The target is a WbuC cupin domain-containing protein from Pseudomonadota, annotated as a cupin fold metalloprotein.

Target sequence: MRVIEASELAELSARAAQLPRRRLNLNLHGEPADPVQRMVIAFEPDTYIRAHRHPAQFETFILLQGRCSLLTFAEDGAVERRIELADDATRVVEIPAGTWHSLVSGAPGTQVVEVKPGPYQPTTEADFAAWAPPEGHAAAAACRDWIRGCRIGERFNFQG

Starting nanobody (VHH): QVQLQESGGGLVQAGGSLRLSCAASGRTSDIETMGWFRQAPGKEREFVAAIILKAGLTNYADSVKGRFTISRDNAKNTVYLQMNSLKPEDTAVYYCAAAVGGYEVYEYDYWGQGTQVTVSS

Predicted starting complex, target first:
């Protein structure tokens, strides 16, 4: 039995805020080969999560604290769904395998629990959205800010 | 908090071999994944290989499978890339990368400065 204390969760967010990518996972599964992957993801409002998909894995997101937005996209990058996760609103969302998606934090110290089938499957270059700038690109912050405010049907114009 | 130092690059004839090393220093106990990327002139940086340090699980780009091998020495906080059967298209700057708390191949927190590999025909 593993118990995650409130102090451990607080440390997770404090640590995430000090990392270059402004995010950190606490893995509950013991090994990458575990048939069920379960983790707490801490991320900050300025964290950029590049739009991506998992071809063979569904993902369940459960808001643990704070608030965030989950967005799904069509193949061409148009926003299909925007789900707001907050304590007094939606707390649980599940996306099917192959869904293009991203998340953006709405509050410092935001944490979600993610559950997906194992074993660990790395995200390859083909499974990052071509319309979304890579991490570290000059356009990444603009893309993150667009994700925060975008509406159904809108597209990010990466090429200018 | 984490510094990565690559070594072992150089000039080699096609068909030859090189072994790259990447030594991690600083707060290395938090590193869960290390990997290698490369960037040829005028091209985007591309994934080469990664290893999950605790489990020893490896991943390779299709273009290097069967020719390159990533390995680790956890006692020395070092990963290696053994590059065999080198081709001129393997010419690039090779970068070491490290990630804290993630297994994702393309999302890394720390990067080295790179080491040049040149494969002559």
């Amino acid at each position: 039995m593993r118990v995650i204390e409130a102090s451990e969760l607080a440390e997770l967010s404090a640590r995430a805020a000090q990392l270059p990518r402004r995010r950190l996972n606490l893995n509950l599964h013991g090994e990458p080969a575990d048939p069920v992957q379960r983790m707490v993801i801490a991320f900050e409002p300025d964290t950029y999560i590049r739009a991506h998909r998992h071809p063979a894995q569904f993902e369940t997101f459960i808001l643990l604290q704070g608030r965030c937005s989950l967005l799904t996209f069509a193949e061409d990058g148009a926003v299909e769904r925007r789900i707001e996760l907050a304590d007094d609103a939606t707390r649980v969302v599940e996306i099917p395998a192959g869904t293009w998606h991203s998340l953006v934090s709405g509050a410092p110290g935001t944490q979600v629990v993610e559950v997906k089938p194992g074993p660990y499957q790395p995200t390859t270059e083909a499974d990052f959205a071509a319309w979304a700038p890579p991490e570290g690109h000059a356009a990444a912050a603009a893309c993150r800010d667009w994700i925060r405010g975008c509406r159904i049907g809108e597209r990010f114009n990466f090429q200018g | 908090q984490v510094q990565l130092q690559e070594s072992g690059g150089g000039l080699v004839q096609a068909g030859g071999s090189l072994r790259l090393s990447c030594a991690a220093s600083g707060r290395t106990s938090d590193i869960e994944t290390m990997g290698w990327f490369r960037q040829a002139p005028g091209k985007e940086r591309e994934f080469v290989a990664a290893i999950i340090l605790k489990a020893g699980l490896t991943n390779y780009a299709d273009s290097v499978k069967g020719r390159f091998t990533i390995s680790r020495d956890n006692a020395k906080n070092t990963v290696y890339l053994q590059m065999n059967s080198l081709k001129p298209e393997d010419t690039a700057v090779y970068y070491c990368a490290a990630a804290v708390g993630g297994y994702e191949v393309y999302e890394y927190d720390y990067w080295g400065q790179g080491t040049q590999v040149t494969v002559s025909s």

The site is built mostly from loops and draws on two stretches of the target, R15 to P32 and Y120 to E135. Numbering is sequential along each chain and follows no antibody scheme. All structures and binding outcomes here come from prediction, not measurement.

Each mutant is made from the current lead, the best nanobody so far. At first this is the starting design, which cannot be placed on the target with confidence.

## Mutant 1: V100L/Y103D

In CDR3, V100L lengthens an aliphatic side chain and Y103D trades an aromatic ring for a carboxylate. The modelled interaction gets weaker. With neither design reliably docked, no contact explains the loss.

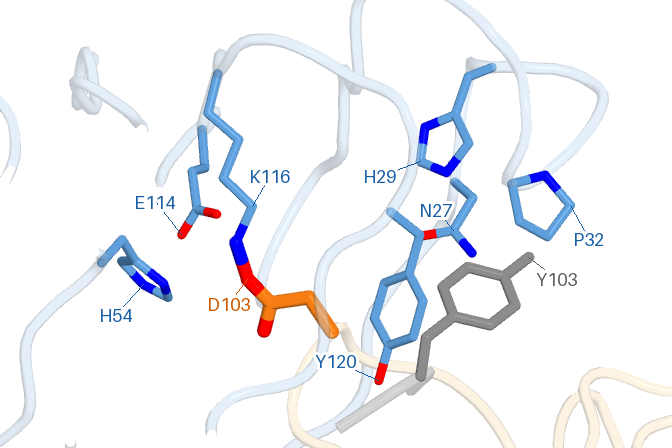
Y103D is shown with target H29, P32 and Y120, with the old side chain gray, the new one orange and target residues blue. Each close-up shows one of several predicted models, with close polar atoms joined by dashes; the text goes by what most predictions agree on, which may be fewer bonds.

## Mutant 2: D30Y

D30Y replaces a CDR1 acid, whose partners are unresolved, with a large aromatic residue. The mutation is computed to be unfavorable. The pose stays uncertain, so either lost charge or added bulk could be responsible.

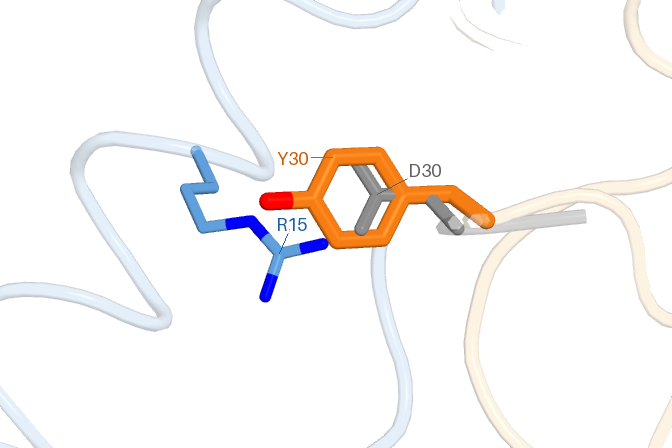
D30Y is shown with target R15.

## Mutant 3: E104P/E107V/D109G

Three CDR3 acids give way to a rigid proline, a branched valine and a flexible glycine. The predicted interaction weakens. There is no dependable pose to interpret, but removing negative charge in this way appears not to help.

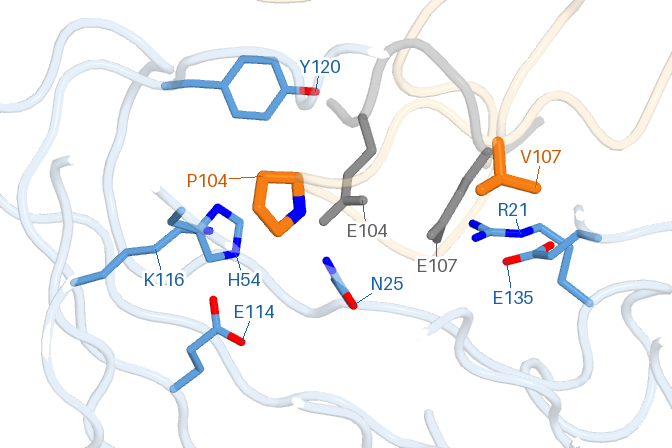
E107V and E104P are drawn with target R21, Y120 and E135.

## Mutant 4: A55M/Y103V/D109Y

A55M extends a CDR2 side chain, while CDR3 loses a ring at 103 and gains one at 109. Together they are computed to be unfavorable, and the placement remains too doubtful to show why.

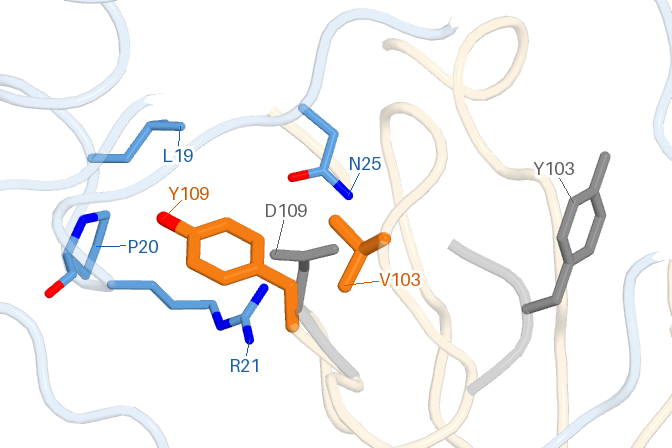
Y103V and D109Y appear with target L19, P20 and R21, with the old binder laid onto the new pose.

## Mutant 5: V100L/D109F

Both mutations add hydrophobic bulk to CDR3, and D109F also removes a charge. The modelled interaction is weaker than the current lead's. The extra nonpolar surface brings no well-defined interface.

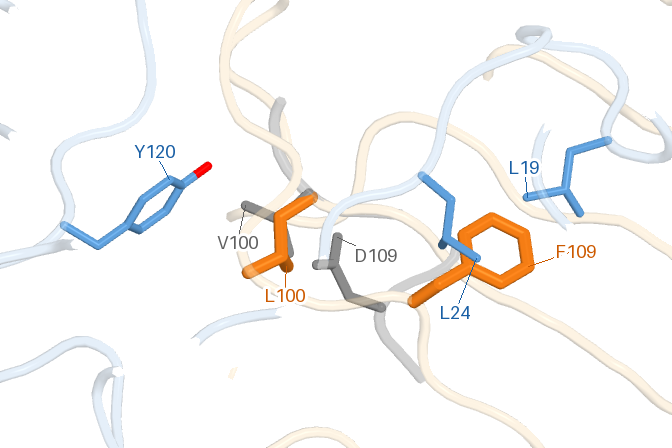
D109F and V100L appear with target L19, L24 and Y120, with the old binder superposed on the new pose.

## Mutant 6: I52V/E107Y

I52V trims one carbon from CDR2, and E107Y exchanges a CDR3 acid for an aromatic ring. The pair is computed to be unfavorable, with no trustworthy contacts to suggest a cause.

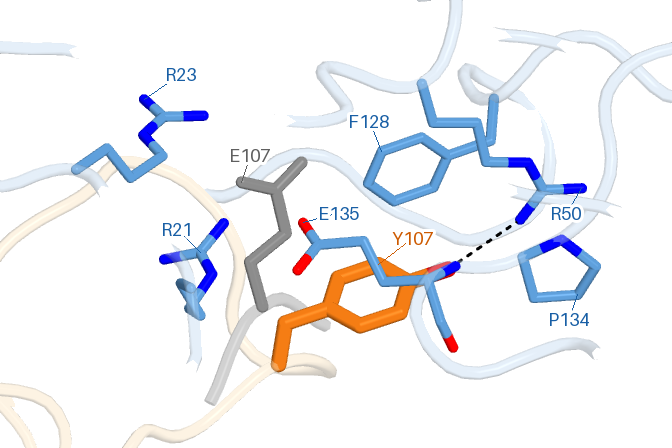
E107Y is shown with target R21, F128 and E135.

## Mutant 7: A55G/D109E/Y110S

A55G removes a CDR2 methyl group. In CDR3, D109E lengthens an acid and Y110S replaces a ring with a small polar group. The modelled interaction weakens, and the still ambiguous docking offers no explanation.

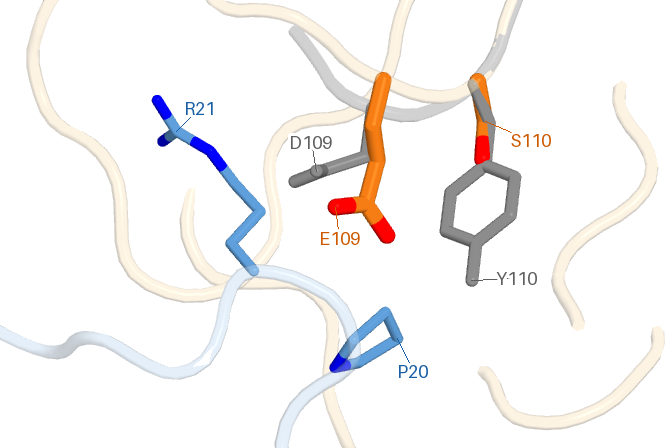
D109E and Y110S appear with target P20 and R21, with the old binder overlaid on the new pose.

## Mutant 8: R27E

R27E reverses a charge in CDR1. The predicted interaction is essentially unchanged, and the pose remains unsettled. The starting design is still the current lead.

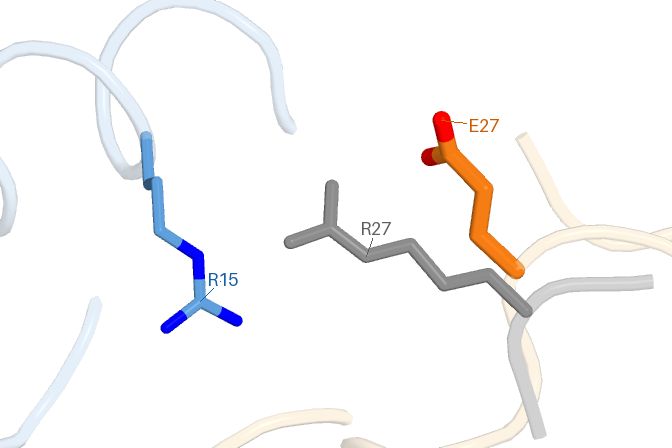
R27E is drawn with target R15.

## Mutant 9: Y106R/Y108W/D109A

Y106R and D109A shift CDR3 toward positive charge, while Y108W enlarges a ring. This combination is computed to be unfavorable. Without a reliable placement, charge and size effects cannot be separated.

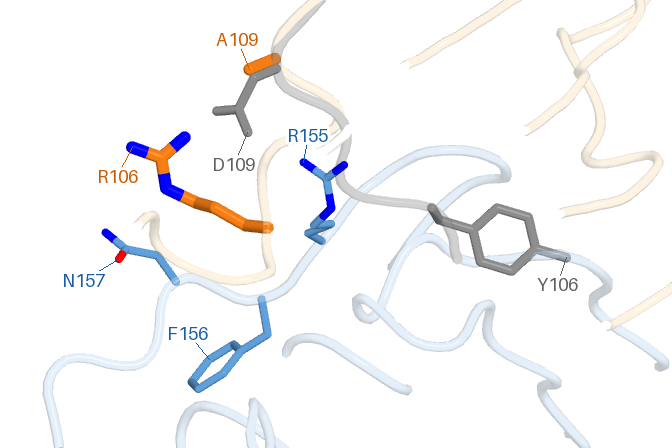
Y106R and D109A appear with target R155, F156 and N157, with the old binder laid onto the new pose.

## Mutant 10: Y106F/Y108I

Two CDR3 tyrosines with no assignable contacts change: Y106F removes a hydroxyl, and Y108I substitutes a smaller aliphatic side chain. The modelled interaction gets stronger, and this mutant becomes the current lead.

The nanobody now adopts a well-defined pose. Its F106 lies against target T123, T124, E125 and F128, while I108 only grazes target R21. Less bulk at 108 may let the loop settle, although neither mutation is tested alone.

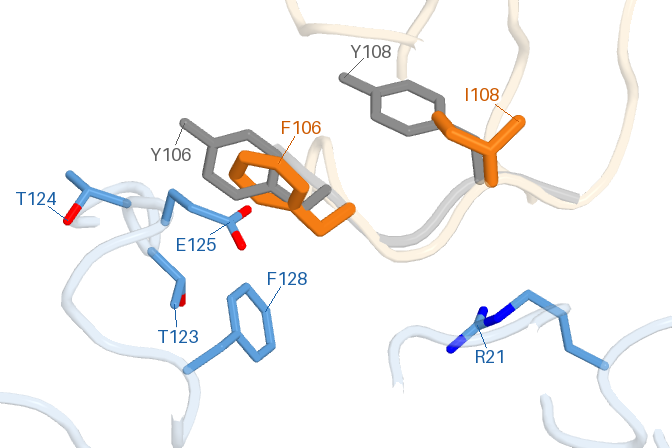
Y106F and Y108I are shown with target R21, T123, T124, E125 and F128.

## Mutant 11: E104D/F106Y/Y110F

These CDR3 mutations shorten an acid, restore one hydroxyl and remove another. In the current lead, E104 rests on target Y120 and hydrogen-bonds to Y120 and T123, F106 covers target T123 to E125 and F128, and Y110 leans on target L19 and P20. The set is computed to be favorable and is carried forward.

D104 keeps the hydrogen bonds but sits against T123. Y106 retains most of the ring packing and adds a hydrogen bond to the E125 backbone, while F110 keeps both its partners. Elsewhere, binder Y103 loses a backbone hydrogen bond to target Y120, and binder E107 loses a salt bridge with target R21 but escapes the like charge of target E135. The new bond and reduced repulsion may outweigh the losses, though no single mutation can be credited.

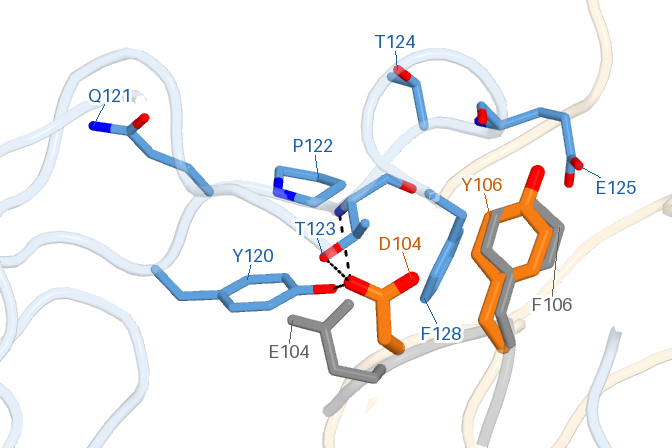
F106Y and E104D are shown with target Y120, T123, E125 and F128.

## Mutant 12: Y103L

Y103L puts leucine in place of a CDR3 tyrosine that hydrogen-bonds to target H29 and nestles among H29, P32 and Y120. The modelled interaction gets much weaker, and the mutation is dropped.

The nanobody can no longer be placed reliably. Leucine is hydrophobic but has neither a flat ring nor a hydroxyl, suggesting that one or both anchor this pose.

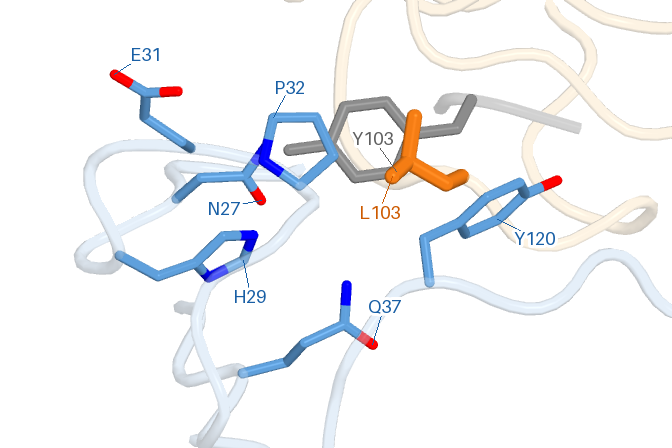
Y103L is drawn with target H29, P32 and Y120.

## Mutant 13: D30P/G101Q/F110L

Before these mutations, D30 in CDR1 forms a salt bridge with target R15. In CDR3, the G101 backbone hydrogen-bonds to target N25, and F110 lies on target L19 and P20. The triple mutant is computed to be strongly unfavorable, so the current lead stands.

P30 and L110 make no persistent contact, and Q101 touches N25 without the hydrogen bond. Binder R27 leaves the like-charged target R15, and binder E107 stops packing against target R21. Losing several attachment points at once probably explains the size of the drop.

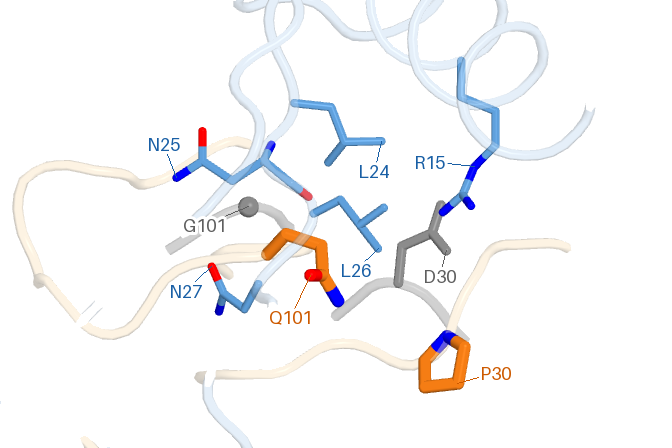
G101Q and D30P are shown with target R15 and N25.

## Mutant 14: I108A

I108A reduces a CDR3 side chain that only brushes target R21 to a methyl group. The modelled interaction gets much stronger, making this mutant the current lead.

A108 itself still scarcely meets R21, and the gains lie elsewhere. Binder N59 now touches target P122, binder D109 rests on target P20, and binder Y103 regains its backbone hydrogen bond to target Y120, although binder Y106 loses its packing with target T124. The smaller residue plausibly lets the surrounding loops seat more closely.

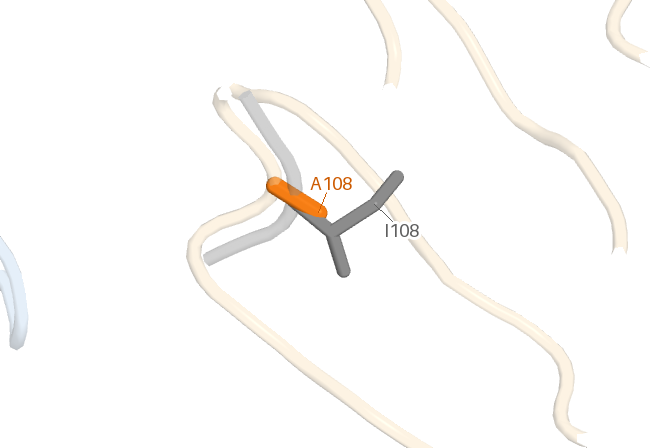
I108A is shown with no target residue near enough to draw.

## Mutant 15: D104T/E107L

Two CDR3 acids become neutral. In the current lead, D104 hydrogen-bonds to the side chain and backbone of target T123, while E107 lies against target R21 and bonds to it through its own backbone. The modelled interaction gets weaker, and the pair is not kept.

T104 touches T123 but makes neither hydrogen bond. L107 preserves the R21 contacts and reaches target F128, and binder Y106 gains packing with target T124 and E125. The added packing seemingly fails to repay the lost polar bonds, though the two mutations are not separated.

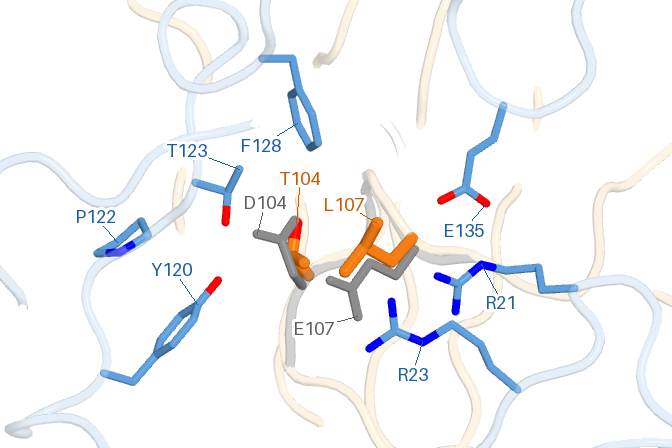
E107L and D104T are drawn with target R21, T123 and F128.

## What the predictions favor

Mutant 14 is the best design overall, with a modelled interaction far stronger than that of the starting nanobody. It carries E104D/Y108A/Y110F, position 106 having returned to tyrosine.

Final sequence: QVQLQESGGGLVQAGGSLRLSCAASGRTSDIETMGWFRQAPGKEREFVAAIILKAGLTNYADSVKGRFTISRDNAKNTVYLQMNSLKPEDTAVYYCAAAVGGYDVYEADFWGQGTQVTVSS

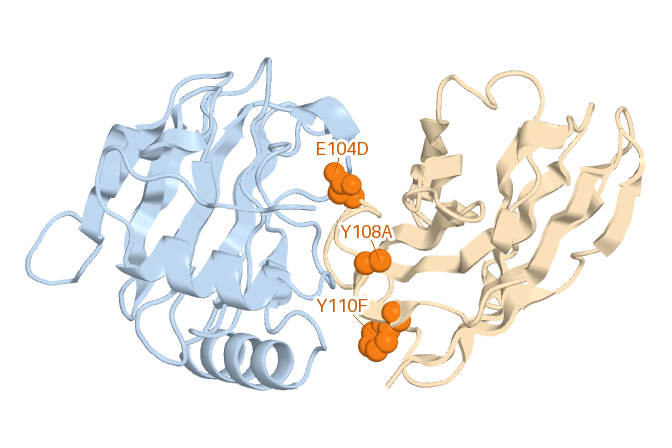
The whole final complex is shown with the target pale blue, the binder pale orange and side chains that differ from the start as orange spheres.

The predictions favor an interface carried mainly by CDR3. The clearest evidence, from single mutations, supports tyrosine at 103, against target H29, P32 and Y120, and a small residue at 108. The contacts also suggest a short acid at 104 to hydrogen-bond with target T123, and aromatic rings at 106, for target F128, and at 110, for target L19 and P20. Binder E107 and D109 hold target R21 through packing and hydrogen bonds that involve backbone atoms. Around this core, binder D30 pairs with target R15, while I52, A55 and N59 of CDR2 cover target P32, Y120 and P122.

The predictions disfavor a nonaromatic residue at 103 and bulk at 108. They also argue against removing the acids at 30 and 104 or replacing D109, although the evidence at 104 and 109 comes only from combined mutations. Extra hydrophobic surface is not expected to help when it costs these polar contacts.